The surface in question belongs to a cytochrome b5 heme-binding domain-containing protein from hard ticks (Ixodidae). It is built mostly of short helices and loops, and the binder that covers it is a helical miniprotein of 88 residues. Nothing here was measured: both the structures and the outcomes are computed predictions.

Target sequence: MTTTTITLEELQKHNSKNDVWILFRGEVYDVTKYVGEHPGGDALLRYAGKDASKAVSEQPAHKCVFNFIRSKLKTFHVGKLAEET

Starting binder sequence: SARKERQMKLIAELLSLLDRFEEVAETAMDSDDFEETMSEIFKKFMRTVEELLEEGVMSKEEAREIKRAMRAYYREKMAKHRERRRNQ

The starting binder is the first baseline, and each variant is compared with the baseline current at the time.

## L15K

What does L15K do in the binder's first helix? The starting design has no reliable placement on the target, so L15 has no known partners. Predicted affinity is about the same. The variant also lacks a reliable placement, and the baseline stays.

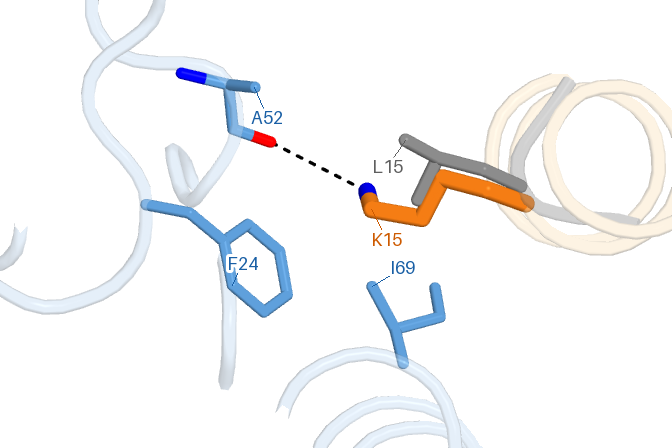
L15K near target F24, A52 and I69, with the old binder overlaid on the new pose, the old side chain gray, the new one orange and target residues blue. Dashes in these pictures mark polar contacts in a single prediction; the description keeps to bonds found in a majority of the models.

## E22V and E65D

How do E22V in the first helix and E65D in the third fare together? Neither glutamate has assignable contacts. The pair is predicted to be tolerated, without gain. Placement remains uncertain, and neither substitution is kept.

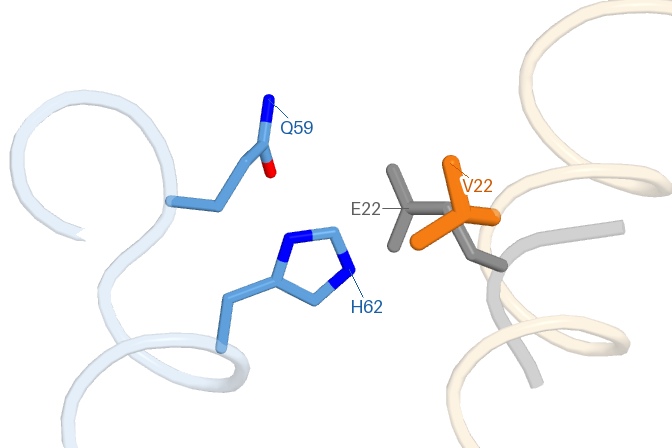
E22V beside target Q59 and H62.

## K9Q

Does removing a first-helix charge with K9Q matter? K9 has no established partner. The score hardly moves. With the binding mode still unresolved, this says little about the position, and K9 stays.

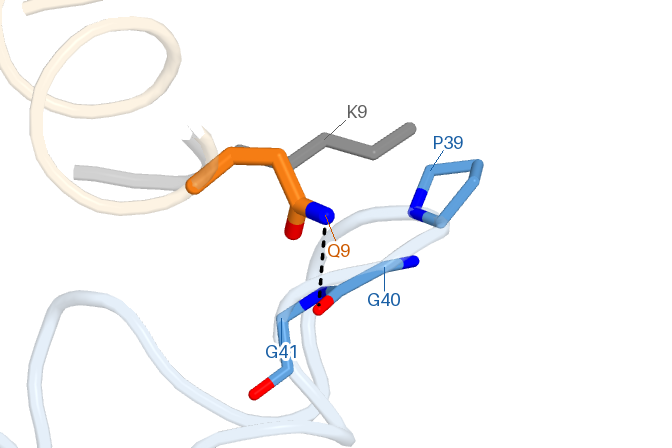
K9Q near target P39, G40 and G41, with the old binder overlaid on the new pose.

## K4R and D19L

What follows from K4R with D19L, both in the first helix, where contacts are so far undefined? The variant is predicted to bind better and becomes the baseline. L19 rests against target Y47, while R4 finds no lasting partner. Replacing a charge with a hydrophobic side chain plausibly provides an anchor, though neither substitution is tested alone.

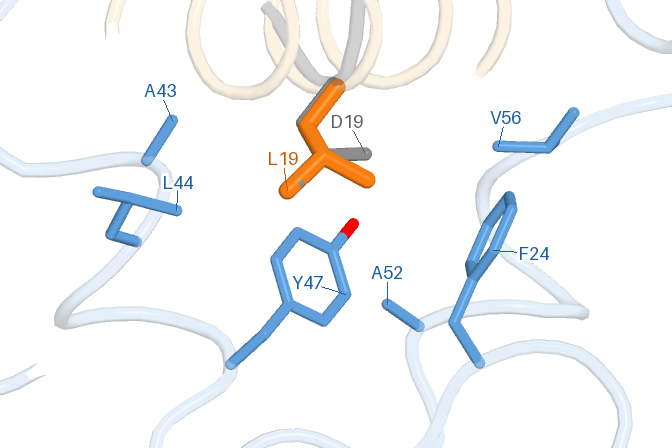
D19L among target F24, A43, L44, Y47, A52 and V56, with the old binder overlaid on the new pose.

## S16I

Binder S16 lies against target L44, so what happens with S16I? Predicted affinity decreases. Isoleucine still meets L44, but binder M8 loses target Y34 and binder L15 loses target L44. The branched side chain may hold the helix away from the surface.

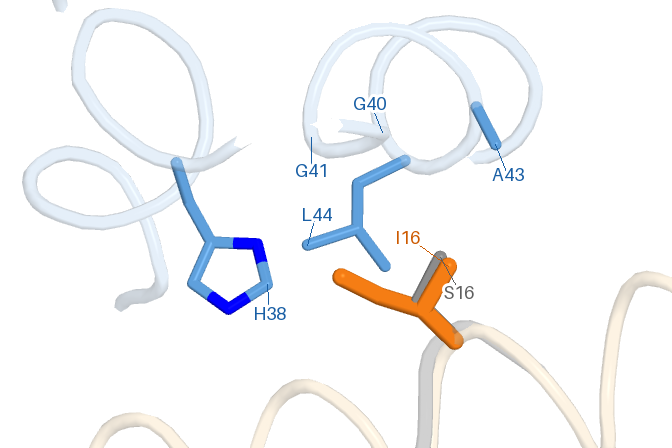
S16I with target H38, G40, G41, A43 and L44.

## S16G

And if that serine, next to target L44, loses its side chain through S16G? The variant is predicted to bind much more tightly and is the new baseline. G16 only grazes target G40, A43 and L44, but binder L15 and L18 now reach target F66, and binder L19 reaches target F24. Glycine usually costs helix stability, yet here it seems to let the neighboring leucines settle closer.

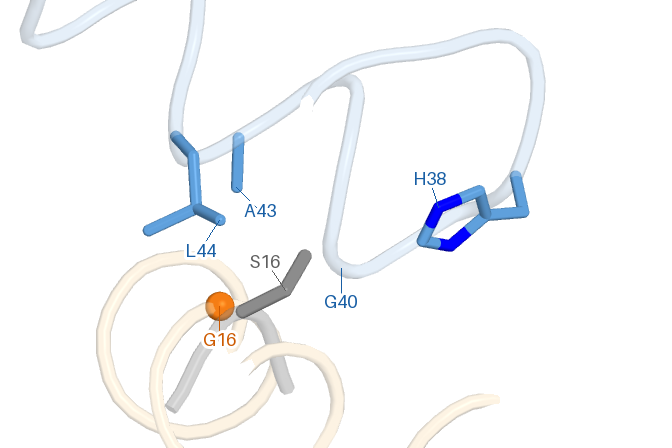
S16G with target H38, G40, A43 and L44.

## E13D

What is the effect of shortening binder E13 through E13D? The glutamate lies against target H38 and hydrogen-bonds to it and to the target's G40 backbone. This variant is far inferior by the score. Aspartate keeps H38 but misses G40, and binder L15 and L18 lose target F66. The charge is unchanged, so reach is probably what counts.

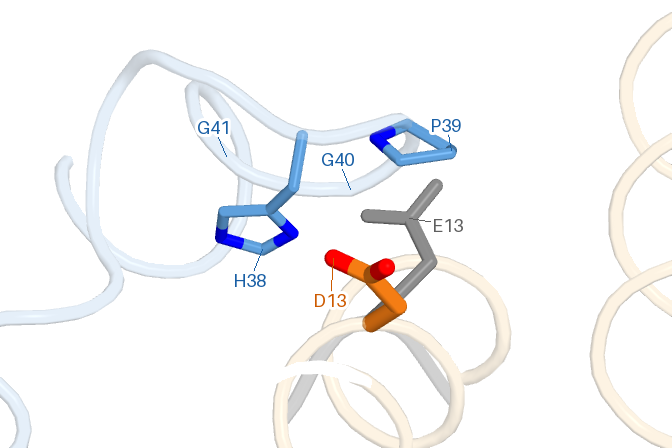
E13D with target H38, P39, G40 and G41.

## M8K and K9R

Binder M8 touches target Y34 and F76, and binder K9 touches Y34, so how does M8K with K9R compare? It is predicted to bind worse. Both keep their partners and K8 adds target T75, but binder I11, L15 and L19 each lose an aromatic contact. A charge beside the rings may be unfavorable, though this pair cannot apportion the loss.

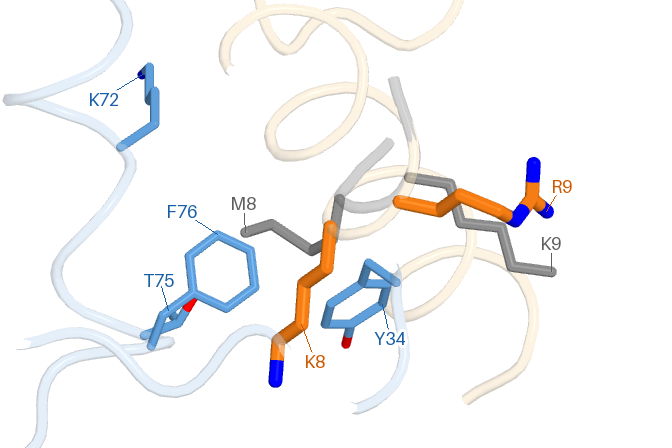
M8K and K9R with target Y34, K72, T75 and F76.

## A12V and F21V

What about A12V with F21V? Binder A12 sits on target Y34, and binder F21 only brushes target H62. Predicted affinity decreases sharply. V12 adds target F76 and V21 still brushes H62, while binder I11, L14 and L15 lose hydrophobic contacts. Crowding at position 12 or lost support from F21 could be responsible.

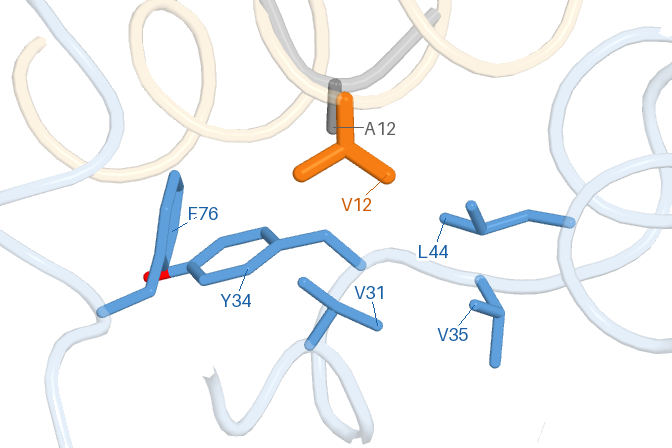
A12V with target V31, Y34, V35, L44 and F76.

## M8K

How does M8K behave alone, replacing the methionine that touches target Y34 and F76? It is predicted to bind more weakly, even with K9 intact. Lysine again adds target T75, but binder I11, L14 and L15 lose target F68, V65 and F66, respectively. Uncharged methionine appears to suit this aromatic patch better.

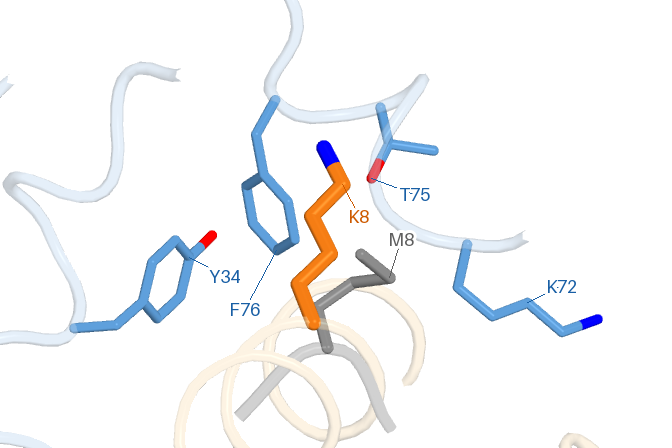
M8K with target Y34, K72, T75 and F76.

## Q7K and K9R

What does Q7K do alongside K9R? Binder Q7 has no persistent target partner, and binder K9 lies on target Y34. The combination is predicted to be severely damaging. K7 stays unengaged and R9 keeps Y34, while binder L19 loses target A43 and L44. The local contacts do not explain so large a drop, and neither substitution is isolated.

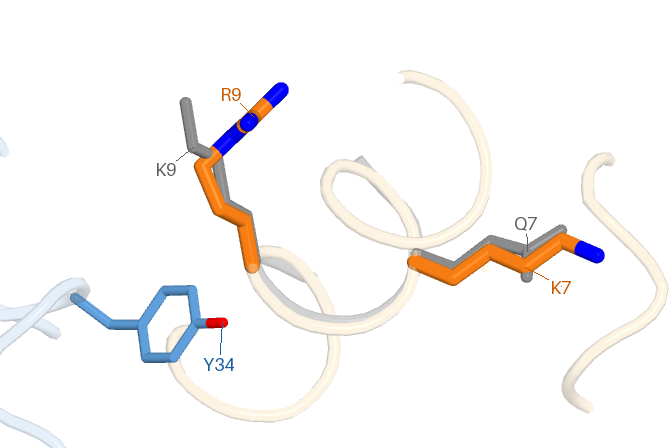
Q7K and K9R, with target Y34.

## L18F

Binder L18 nestles against target H62, V65 and F66, so what does L18F bring? The variant is predicted to bind much worse. The ring keeps all three partners and adds target A61, but binder I11, L14 and L15 lose contacts with target F68, V65 and F66. Its bulk probably displaces the rest of the helix.

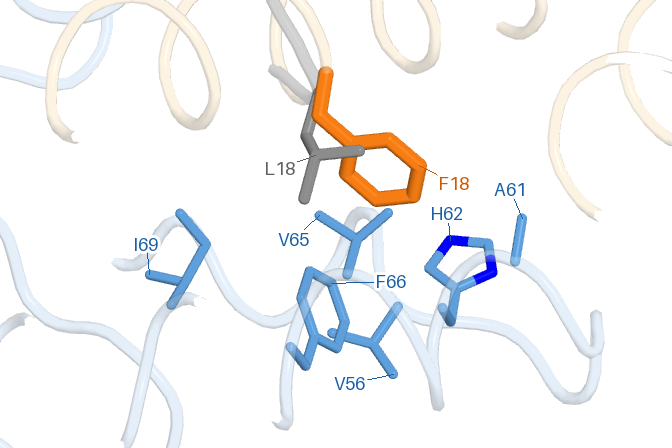
L18F with target V56, A61, H62, V65, F66 and I69.

## E23Q

What happens when E23Q neutralizes the binder glutamate that forms a salt bridge with target R46? Predicted affinity decreases greatly. Glutamine still touches R46, but the bridge is gone and binder L15 and L18 lose target F66. Since the two side chains are similar in size, the negative charge seems essential.

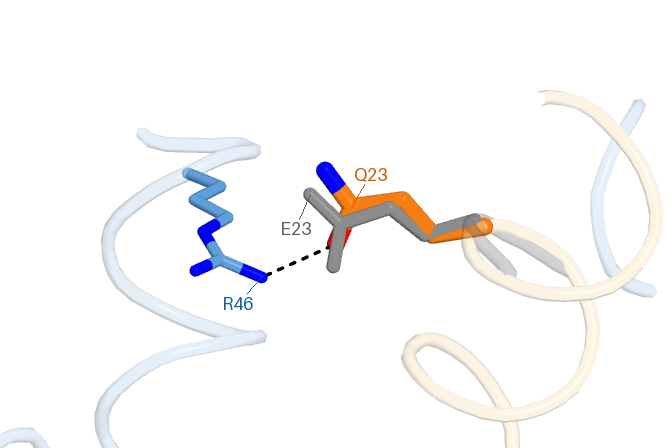
E23Q beside target R46.

## I66M

In the binder's third helix, I66 contacts target V65 and F68, so how does I66M fare? By the score it is much inferior. Methionine keeps both partners, yet binder L15 and L18 lose target F66. Isoleucine's branched shape may brace the interface better, although the unchanged local contacts leave the cause unclear.

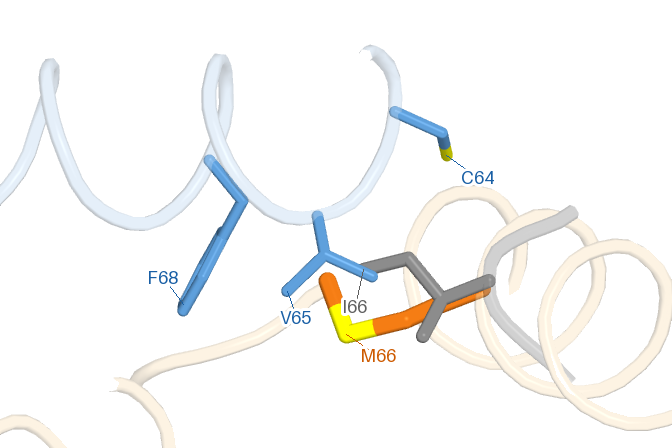
I66M with target C64, V65 and F68.

## E23A

What if E23A trims back the binder's salt-bridge partner for target R46? The variant is predicted to bind far more weakly. Alanine makes no lasting target contact, and binder L19 loses target F24, A43 and L44. As with glutamine, the missing charge pair is the likely cause.

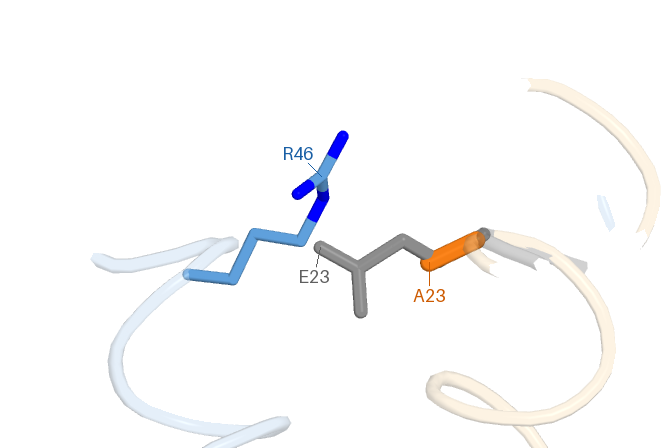
E23A beside target R46.

## L18A and E26F

How do L18A and E26F act together? Binder L18 contacts target H62, V65 and F66, while binder E26 forms a salt bridge with target K54 and sits near the like-charged target E58. The pair is predicted to be highly damaging. A18 has only a backbone hydrogen bond to H62, and F26 has no stable partner. Lost hydrophobic packing and the lost bridge could each contribute.

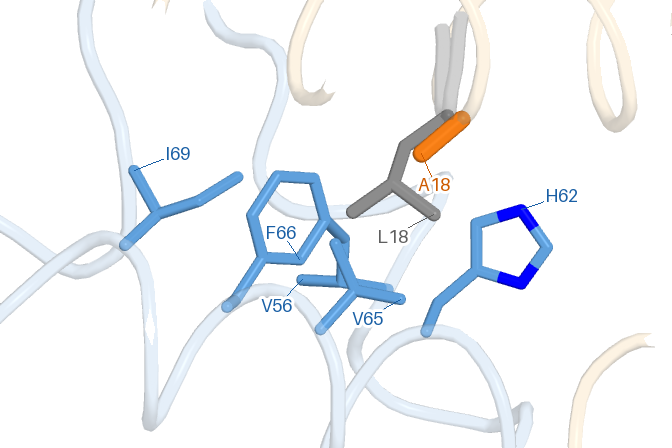
L18A with target V56, H62, V65, F66 and I69.

## E22Q

What does E22Q do where the binder glutamate touches target A55, close to the negative target E58? It is predicted to be advantageous and is kept. Glutamine retains A55 and hydrogen-bonds to E58, apparently turning a repulsion into an attraction. Binder E5 also gains a hydrogen bond to target Y34, and binder E13 gains contact with target P39.

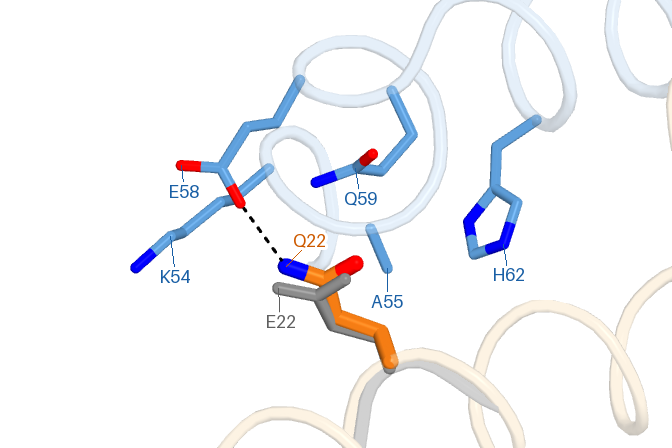
E22Q with target K54, A55, E58, Q59 and H62.

## The resulting design

The best design overall carries K4R, S16G, D19L and E22Q. It is far superior to the start by the score, and its interface is predicted with confidence.

Final binder sequence: SARRERQMKLIAELLGLLLRFQEVAETAMDSDDFEETMSEIFKKFMRTVEELLEEGVMSKEEAREIKRAMRAYYREKMAKHRERRRNQ

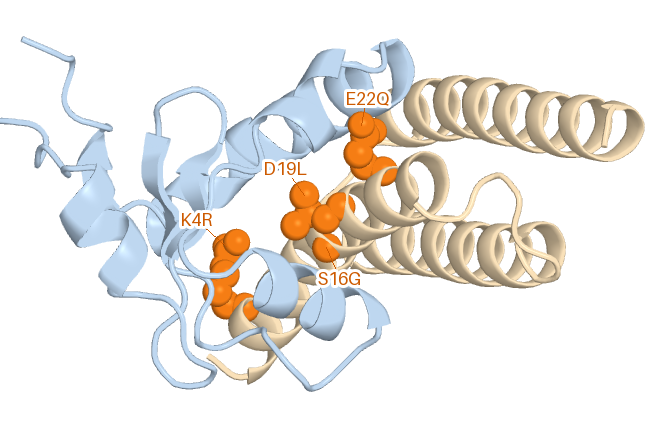
The final complex, with the target pale blue, the binder pale orange and side chains that differ from the start as orange spheres.

## What this target wants

The predictions favor a first helix with a hydrophobic face that lies close to the target. Binder L15, L18 and L19 form its center, between them covering target F24, L44, Y47, V65 and F66. Binder M8 and A12 meet target Y34, while binder I11, L14 and, from the third helix, I66 meet target F68. Glycine is the favored residue at binder position 16, probably because it leaves room for this close approach.

Around that core, the predictions favor polar residues matched in length and charge. Binder E13 reaches target H38 and the G40 backbone, binder E23 pairs with target R46, and neutral binder Q22 faces target E58. Binder E26 pairs with target K54, though its contribution is never isolated.

The substitutions predicted to hurt are added bulk at binder position 16 or 18, lysine at 8, a shorter acid at 13, loss of charge at 23 and methionine at 66. A new contact at one position is a poor trade when the rest of the hydrophobic face loses its fit.